# Fitting an antibody to the tail of YabA

A glutamate sits between a methionine and a leucine on a helix near the C-terminus of YabA, a negative charge with two greasy neighbours. YabA, a replication initiation control protein from Streptococcus mutans serotype c, was the target of an antibody Fv in this design run.

The target: MDKKDLFDVFDGFSQNLMETLAEAEALKKQVQDLVEQNASLRLENDKLRDRLSHFSQMEESDPSSKAISSRKENLENIYEDGFHICTFFYGQRRENNEDCAFCMELLYRE

The starting Fv: VH: QITLKESGPTLVKPTQTLTLTCTFSGFSISTFGILASWIRQPPGKALEWLALINRNGRTFNNPSLKSRLTVTKDTSKNQVVLTMTNMDPVDTATYYCARFDLTEQLDYWGQGTLVTVSS VL: DIQMTQSPSSLSTSVGDRVTITCRASQGNDNALAWYQQKPGKAPKLLIYEASTLKSGVASRFSGSGSGTDFTFTISSLQPEDVATYFCQQLGSNHSTFGQGTKLEIK

Predicted starting complex, target first:
């Protein structure tokens, strides 16, 4: 191997390391974004679960039934627009607009 | 103490209708956010979900069995009833009832009852 | 139509070993996945719901992870009382699907 060929190999290796580092940084950003998105979705999910627990308690207590009716109408609009409102699938589009057993338990108490 | 108990025949002839009753204790089947489910397990095989019935009596049946399944509830007896028509030897399985909680999914199961379909 | 592929179908290992069981769903439907333990002659018992949440009263050696289509159930240190068949379940909005089960035995 010629001395010039050895230096060319070293320069090629250095270029590959810089490209690999750039790729690693891009992947790190992607992972960070996904982690933040996951945390945000988890927080939103927890808030929705808390609201469901309040709906259950409000059904046993009547002082806020008008407020519950207004929120229920908003959730019914979201559901009629083709989206889940249950804690399992919130914000996802309903497949083929089929009824969801869990959304219906929340919306239609009667 | 929450318990579920399946009752009904253990032997059914082909073409007959199976009727199973699940009796719930320790909670009311009218509780908000609580649904009832039927699941079966053929000997040595996977669990197969059959149906779900919500607090208001609305049912969601396994589409492969939909015309054969009827699920009803009797809130005064705290019971859910599965009716399955036109039984065949392939329907031989242990039948379970279970409670579905909107947060914890299938959190309580009955002991199950083996139903054998044979001449 | 969600199909669940669970592997392995059976596993024989030693007390104290780490056990890993996987489930793959044919399509992703959020993290609405549960793991059940079924001992011979008994009904299934819920261990983990929402892919990773341990049910109250379940031993901490059990855990679940994964999202989308790929899910993993782990026993960190196998105990004699863990001999059972383990099932995953993918929750659907009006229908759900169980994995075929993993029979766990001790050598």
């Amino acid at each position: 191997m010629d001395k010039k060929d050895l230096f060319d190999v070293f320069d090629g290796f250095s270029q590959n390391l810089m490209e690999t580092l750039a790729e690693a940084e891009a992947l790190k950003k992607q992972v960070q974004d996904l982690v933040e998105q996951n945390a945000s979705l988890r927080l939103e999910n927890d808030k929705l679960r808390d609201r469901l627990s309040h709906f259950s308690q409000m059904e046993e207590s009547d002082p806020s039934s008008k407020a519950i009716s207004s929120r229920k109408e908003n959730l019914e609009n979201i559901y009629e627009d083709g989206f889940h409102i249950c804690t399992f699938f919130y914000g996802q589009r309903r497949e083929n607009n089929e009824d969801c057993a869990f959304c219906m338990e929340l919306l239609y108490r009667e | 103490q929450i318990t579920l108990k399946e009752s009904g025949p253990t032997l059914v002839k082909p073409t007959q209708t199976l009727t199973l009753t699940c009796t719930f204790s320790g909670f009311s089947i009218s509780t908000f956010g609580i649904l009832a489910s039927w699941i079966r397990q053929p000997p040595g095989k996977a669990l197969e979900w059959l149906a779900l019935i919500n607090r208001n009596g609305r049912t969601f049946n396994n589409p492969s069995l939909k015309s054969r399944l009827t699920v009803t509830k009797d809130t005064s007896k705290n019971q859910v009833v599965l009716t399955m028509t036109n039984m065949d030897p392939v329907d031989t399985a242990t039948y379970y009832c279970a409670r579905f909680d909107l947060t914890e999914q299938l959190d309580y199961w009955g002991q199950g009852t083996l139903v054998t379909v044979s001449s | 139509d969600i199909q669940m592929t669970q592997s392995p179908s059976s596993l024989s290992t030693s007390v104290g070993d780490r056990v890993t069981i996987t489930c793959r769903a044919s399509q992703g439907n959020d993290n609405a996945l549960a793991w059940y333990q079924q001992k011979p002659g008994k009904a299934p018992k819920l261990l983990i719901y929402e892919a990773s949440t341990l049910k109250s009263g379940v031993a901490s050696r059990f855990s679940g992870s994964g999202s989308g289509t790929d899910f993993t159930f782990t026993i960190s240190s196998l105990q004699p009382e863990d001999v059972a068949t383990y099932f995953c379940q993918q929750l659907g909005s009006n229908h759900s699907t169980f994995g075929q089960g993993t029979k766990l035995e001790i050598k």

A script chose the swaps, building each mutant on the best design so far, the current lead. Every structure and binding outcome here came from a prediction, and none was measured. Numbering is sequential along each chain. Antibody residues carry VH or VL, and residues without either label belong to YabA.

## 1. VH T103→E and Q105→E

These swaps put two acids into CDR-H3. The starting Fv could not be placed reliably on YabA, so the old residues had no contacts to assign. The mutant's predicted binding paralleled that of the start, which remained the current lead. Its placement was also uncertain, leaving no chemistry to interpret.

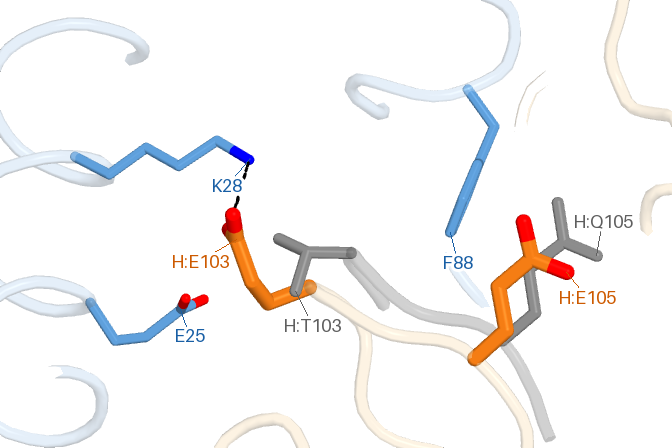
VH T103→E and Q105→E near E25, K28 and F88, with the old binder overlaid on the new pose, old side chains gray, new ones orange and target residues blue. Here and below, any dashes link polar atoms that lie close in one sampled model; the discussion ignores those that don't recur across predictions.

## 2. VH N54→L

This CDR-H2 asparagine likewise had no assignable partners. Replacing it with leucine was predicted to enhance affinity, and the mutant became the current lead.

The Fv now had a defined pose, with VH L54 resting against A101, M104 and E105. Leucine probably suited the nonpolar surface formed by alanine, methionine and the glutamate's carbon stem better than a polar amide did.

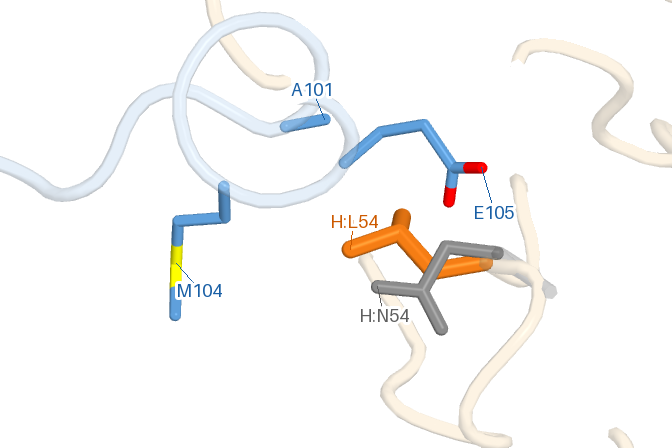
VH N54→L beside A101, M104 and E105, with the old binder overlaid.

## 3. VH R55→H

The neighbouring arginine formed salt bridges with E105 and E110, lay against Y108 and hydrogen-bonded to that tyrosine's backbone. With histidine introduced, the Fv was modelled as neither a tighter nor a weaker binder, so arginine stayed.

Histidine kept the position's backbone hydrogen bond to E105 and added bonds to E105 and the R109 backbone. These may have offset the lost salt bridges.

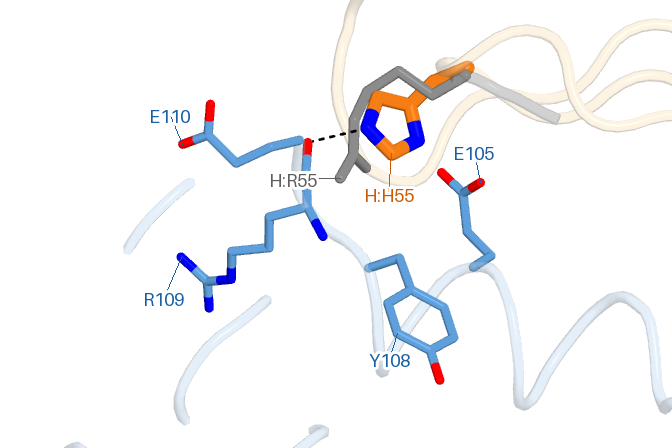
VH R55→H among E105, Y108, R109 and E110, with the old binder overlaid.

## 4. VL S93→A

This CDR-L3 serine touched F89 and C100 and shared a backbone-to-backbone hydrogen bond with A101. The predicted call was no effect on binding, and the swap was set aside.

Alanine lost the F89 contact but preserved the others, suggesting that the serine hydroxyl contributed little.

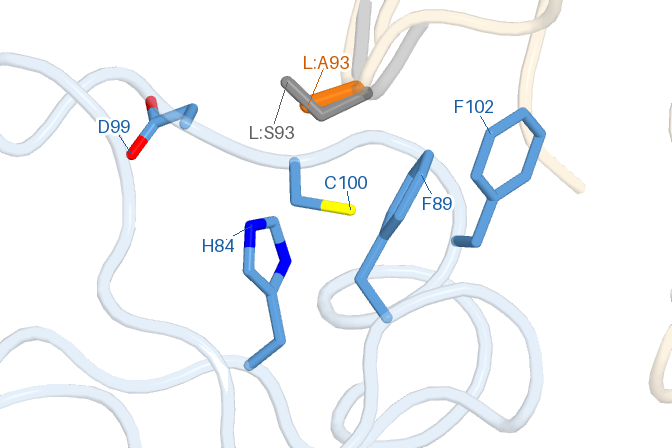
VL S93→A near H84, F89, D99, C100 and F102, with the old binder overlaid.

## 5. VH L54→R

Arginine replaced the leucine that lay against A101, M104 and E105. In predicted binding, the mutant underperformed the current lead and was dropped.

Arginine gained a salt bridge with E105 and hydrogen bonds to the M104 and Y108 backbones. However, the A101 contact disappeared, as did the backbone hydrogen bonds from VH G33 and VH R55 to E105. The long, charged side chain apparently disturbed more than its salt bridge repaid.

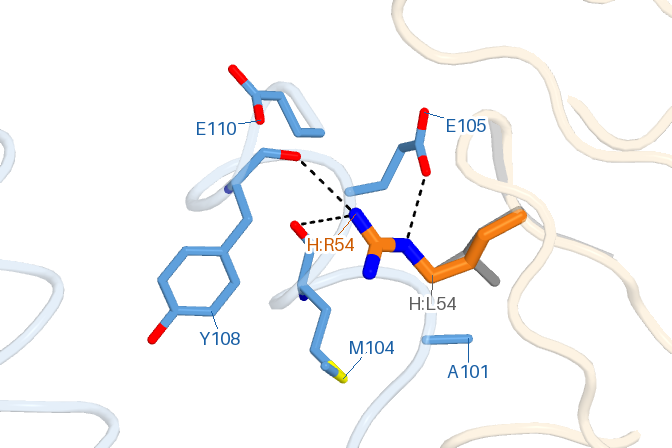
VH L54→R among A101, M104, E105, Y108 and E110, with the old binder overlaid.

## 6. VH R58→D

This swap reversed the charge of a CDR-H2 arginine paired with D99. It was computed to be affinity-neutral and was not kept.

The aspartate only grazed M104, while VH F60 gained contact with that methionine and VL D30 hydrogen-bonded to Q92. Either the salt bridge was worth little or these adjustments covered its loss.

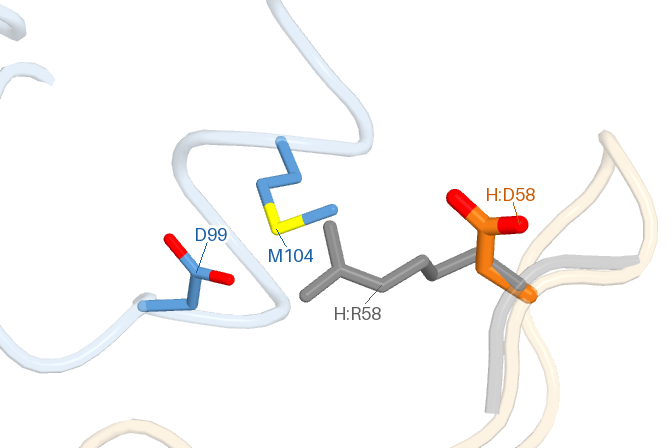
VH R58→D beside D99 and M104.

## 7. VH R55→M and N56→L

Both CDR-H2 residues touched Y108, and the arginine also paired with E105 and E110. Once both were made hydrophobic, the Fv became a weaker binder in the prediction, and the current lead stood.

Methionine kept the backbone bond to E105 and touched R109, while leucine met R109 and E110. Greasy side chains were probably a poor match for this charged tail, though neither swap was tested alone.

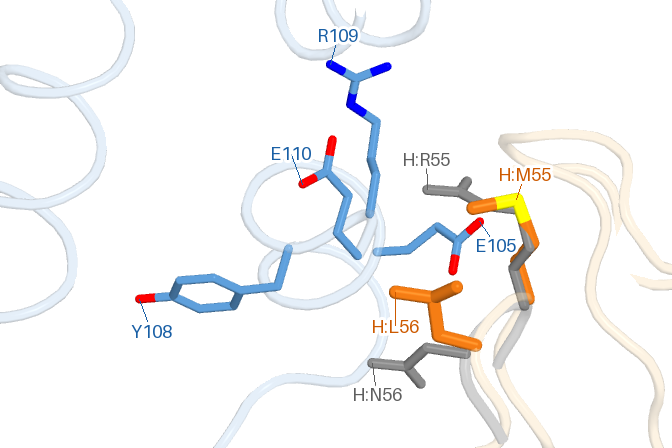
VH R55→M and N56→L near E105, Y108, R109 and E110, with the old binder overlaid.

## 8. VH D101→L and VL L91→R

The CDR-H3 aspartate only brushed F88, whereas the CDR-L3 leucine nestled against both F88 and F102. The predicted call was a large reduction in binding, and the pair was discarded.

No reliable pose remained. Pushing a charge against two aromatic rings was a plausible cause, but the CDR-H3 swap could also have contributed.

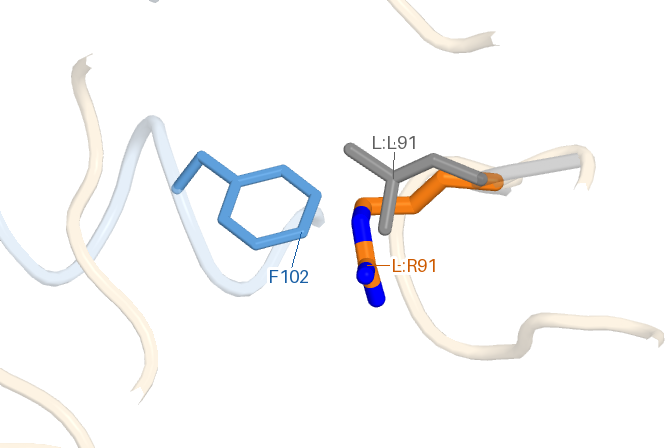
VL L91→R beside F102, with the old binder overlaid.

## 9. VH F32→L and N56→S, VL D30→E and S93→A

VH F32 in CDR-H1 touched L106, VH N56 touched Y108, and VL S93 met F89, C100 and A101. VL D30 in CDR-L1 had no consistent partner. The mutant slightly outperformed the current lead in predicted binding, and all four swaps were carried forward.

VL E30 lay against H84, F89 and E95, with hydrogen bonds to H84, Q92 and the E95 backbone. Next door, VL N29 gained a bond to E95. VH L32 met Q15 and M18, VH S56 had no steady partner, and VL A93 kept the serine's contacts. Glutamate's extra reach may explain the gain, but no mutant isolated it.

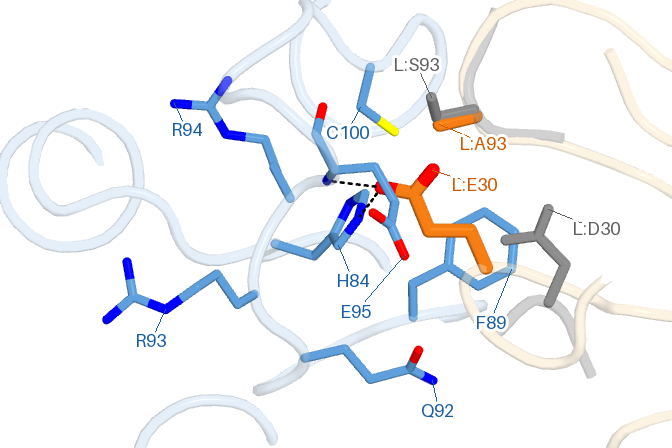
VL S93→A and D30→E among H84, F89, Q92, R93, R94, E95 and C100, with the old binder overlaid.

## 10. VH L32→F and L102→M, VL N31→P and K55→R

VH L32 touched Q15 and M18. VH L102 in CDR-H3 lay against F102, E105 and L106, its backbone bonded to T87. VL N31 in CDR-L1 grazed F89, and VL K55 in CDR-L2 had no stable contact. Together the swaps were predicted to be affinity-neutral, and none was adopted.

Methionine added F88 but lost the T87 bond, and phenylalanine met E36 and L106. Proline and arginine made little or no contact. VL E30 also let go of H84, so gains and losses may have cancelled.

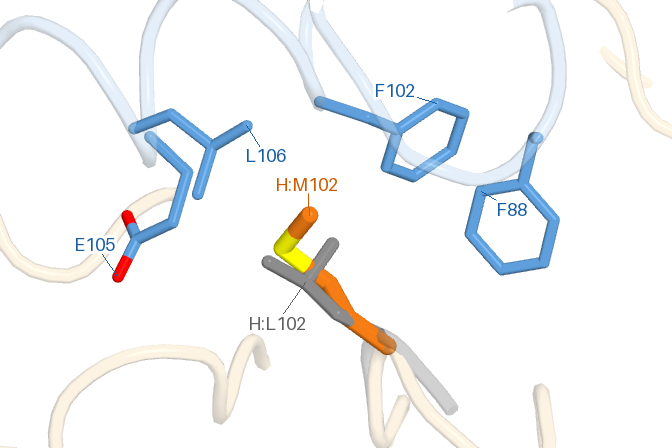
VH L102→M among F88, F102, E105 and L106, with the old binder overlaid.

## 11. VH L102→M and VL N29→S

VH L102 still met T87, F102, E105 and L106, while VL N29 in CDR-L1 touched and hydrogen-bonded to E95. With these swaps, the Fv became a slightly tighter predicted binder and took over as the current lead.

Serine kept the E95 bond. Methionine again traded the T87 bond for contact with F88, its flexible chain spanning YabA's loop and helix. That fit may have helped, although the serine could share the credit and mutant 10 had shown no net gain with methionine.

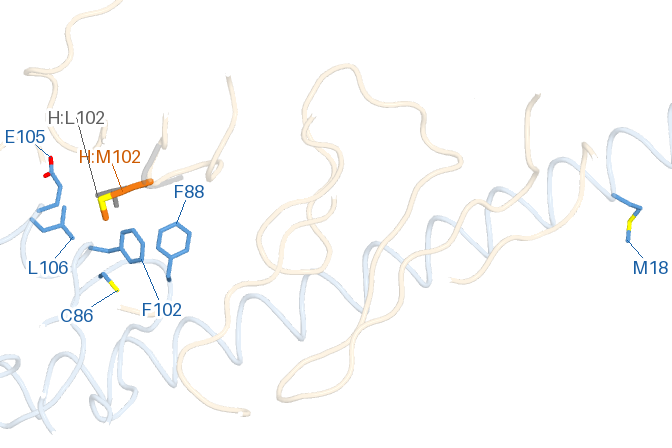
VH L102→M among M18, C86, F88, F102, E105 and L106.

## 12. VH T31→K and VL N94→K

The CDR-H1 threonine skimmed E105, and the CDR-L3 asparagine hydrogen-bonded to E98 and the D99 backbone. Modelled binding paralleled that of the current lead, which stayed.

VH K31 still hardly reached E105. VL K94 formed a salt bridge with E98, but CDR-L1 lost bonds to H84 and E95, perhaps erasing any benefit.

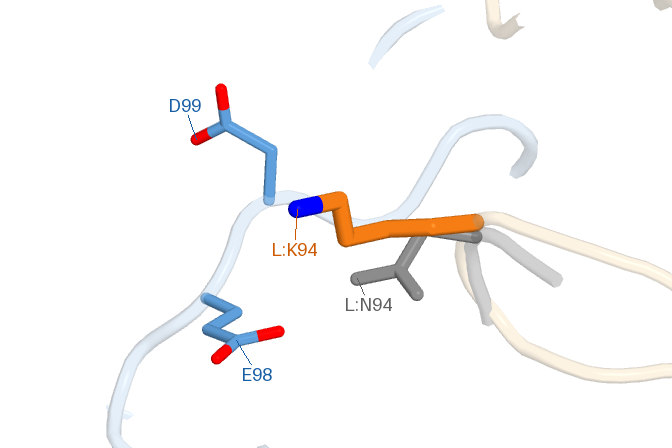
VL N94→K beside E98 and D99.

## 13. VH L32→S, S56→N, F100→L and M102→L

In the current lead, VH L32 rested on E105 and VH S56 grazed Y108 and E110. In CDR-H3, VH F100 and VH M102 both met F88 and F102, the methionine also reaching E105 and L106. The prediction marked the set as probably affinity-reducing, and it was dropped.

VH L100 still touched both rings, VH L102 exchanged F88 for the T87 bond, VH N56 regained Y108, and VH S32 made only glancing contacts. Thinner hydrophobic packing could explain a loss, but no single swap could be blamed.

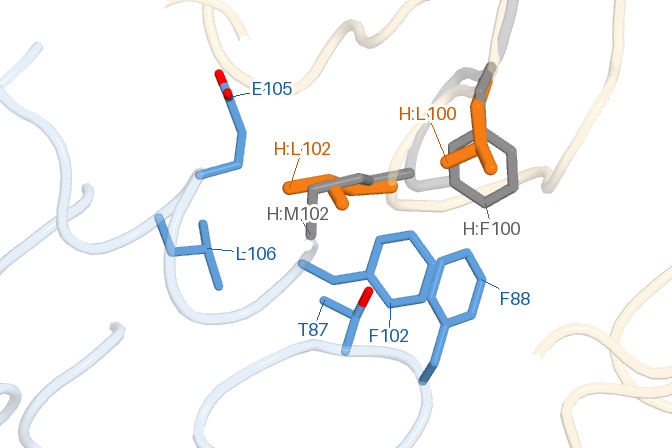
VH M102→L and F100→L among T87, F88, F102, E105 and L106, with the old binder overlaid.

## 14. VL N94→K

The asparagine bonded to E98 and the D99 backbone was now replaced on its own. The predicted call was unchanged binding, so asparagine stayed.

Lysine again paired with E98, while the D99 bond and CDR-L1's bonds to E95 disappeared. The salt bridge seemed to be an even trade.

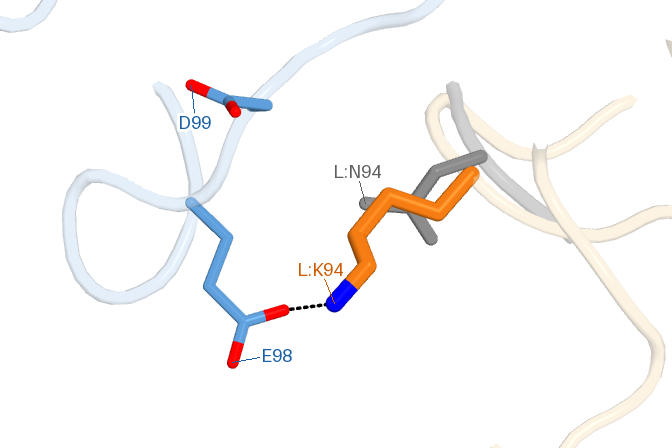
VL N94→K beside E98 and D99, with the old binder overlaid.

## 15. VH L32→N

A polar amide replaced the CDR-H1 leucine resting on E105. Predicted binding matched the current lead's, and the swap was not kept.

Asparagine touched R109, and VH R55 gave up its E105 salt bridge while gaining contact with E110. VH position 32 had changed partners repeatedly, suggesting that it had no fixed pocket to fill.

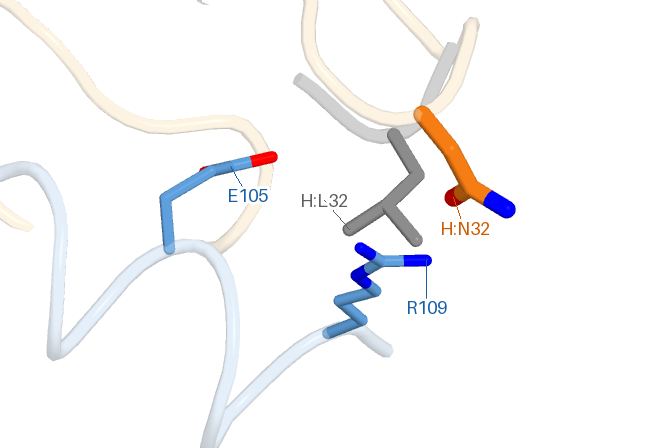
VH L32→N beside E105 and R109.

## What the predictions favored

Mutant 11 was the best design overall, carrying VH F32→L, N54→L, N56→S and L102→M with VL N29→S, D30→E and S93→A. Its predicted binding was far better than the start's, and its interface was modelled with moderate confidence.

The final Fv: VH: QITLKESGPTLVKPTQTLTLTCTFSGFSISTLGILASWIRQPPGKALEWLALILRSGRTFNNPSLKSRLTVTKDTSKNQVVLTMTNMDPVDTATYYCARFDMTEQLDYWGQGTLVTVSS VL: DIQMTQSPSSLSTSVGDRVTITCRASQGSENALAWYQQKPGKAPKLLIYEASTLKSGVASRFSGSGSGTDFTFTISSLQPEDVATYFCQQLGANHSTFGQGTKLEIK

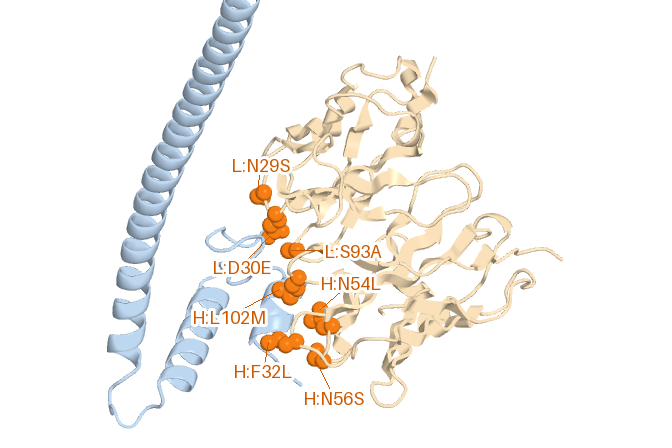
The final complex, with YabA pale blue, the Fv pale orange and side chains that differ from the start as orange spheres.

The predictions favored a hydrophobic centre. Leucine at VH 54, against A101 and M104, was the only improvement traced to a single swap. VH F100, VH M102 and VL L91 covered F88 and F102 with large nonpolar side chains, while a small residue sufficed at VL 93, whose backbone bonded to A101.

Around that centre, they favored polar partners: the VH G33 and VH R55 backbones for E105, arginine or histidine at VH 55, and possibly glutamate at VL 30 to reach H84 and E95. VH 32, VH 58 and VL 94 tolerated quite different side chains.

They disfavored arginine at VH 54, the hydrophobic pair at VH 55 and 56 and, most strongly, VL R91 combined with VH L101. Although the site was rich in acids, adding positive charge never improved predicted binding. The better-ranked designs kept the centre nonpolar and the hydrogen bonds around it intact.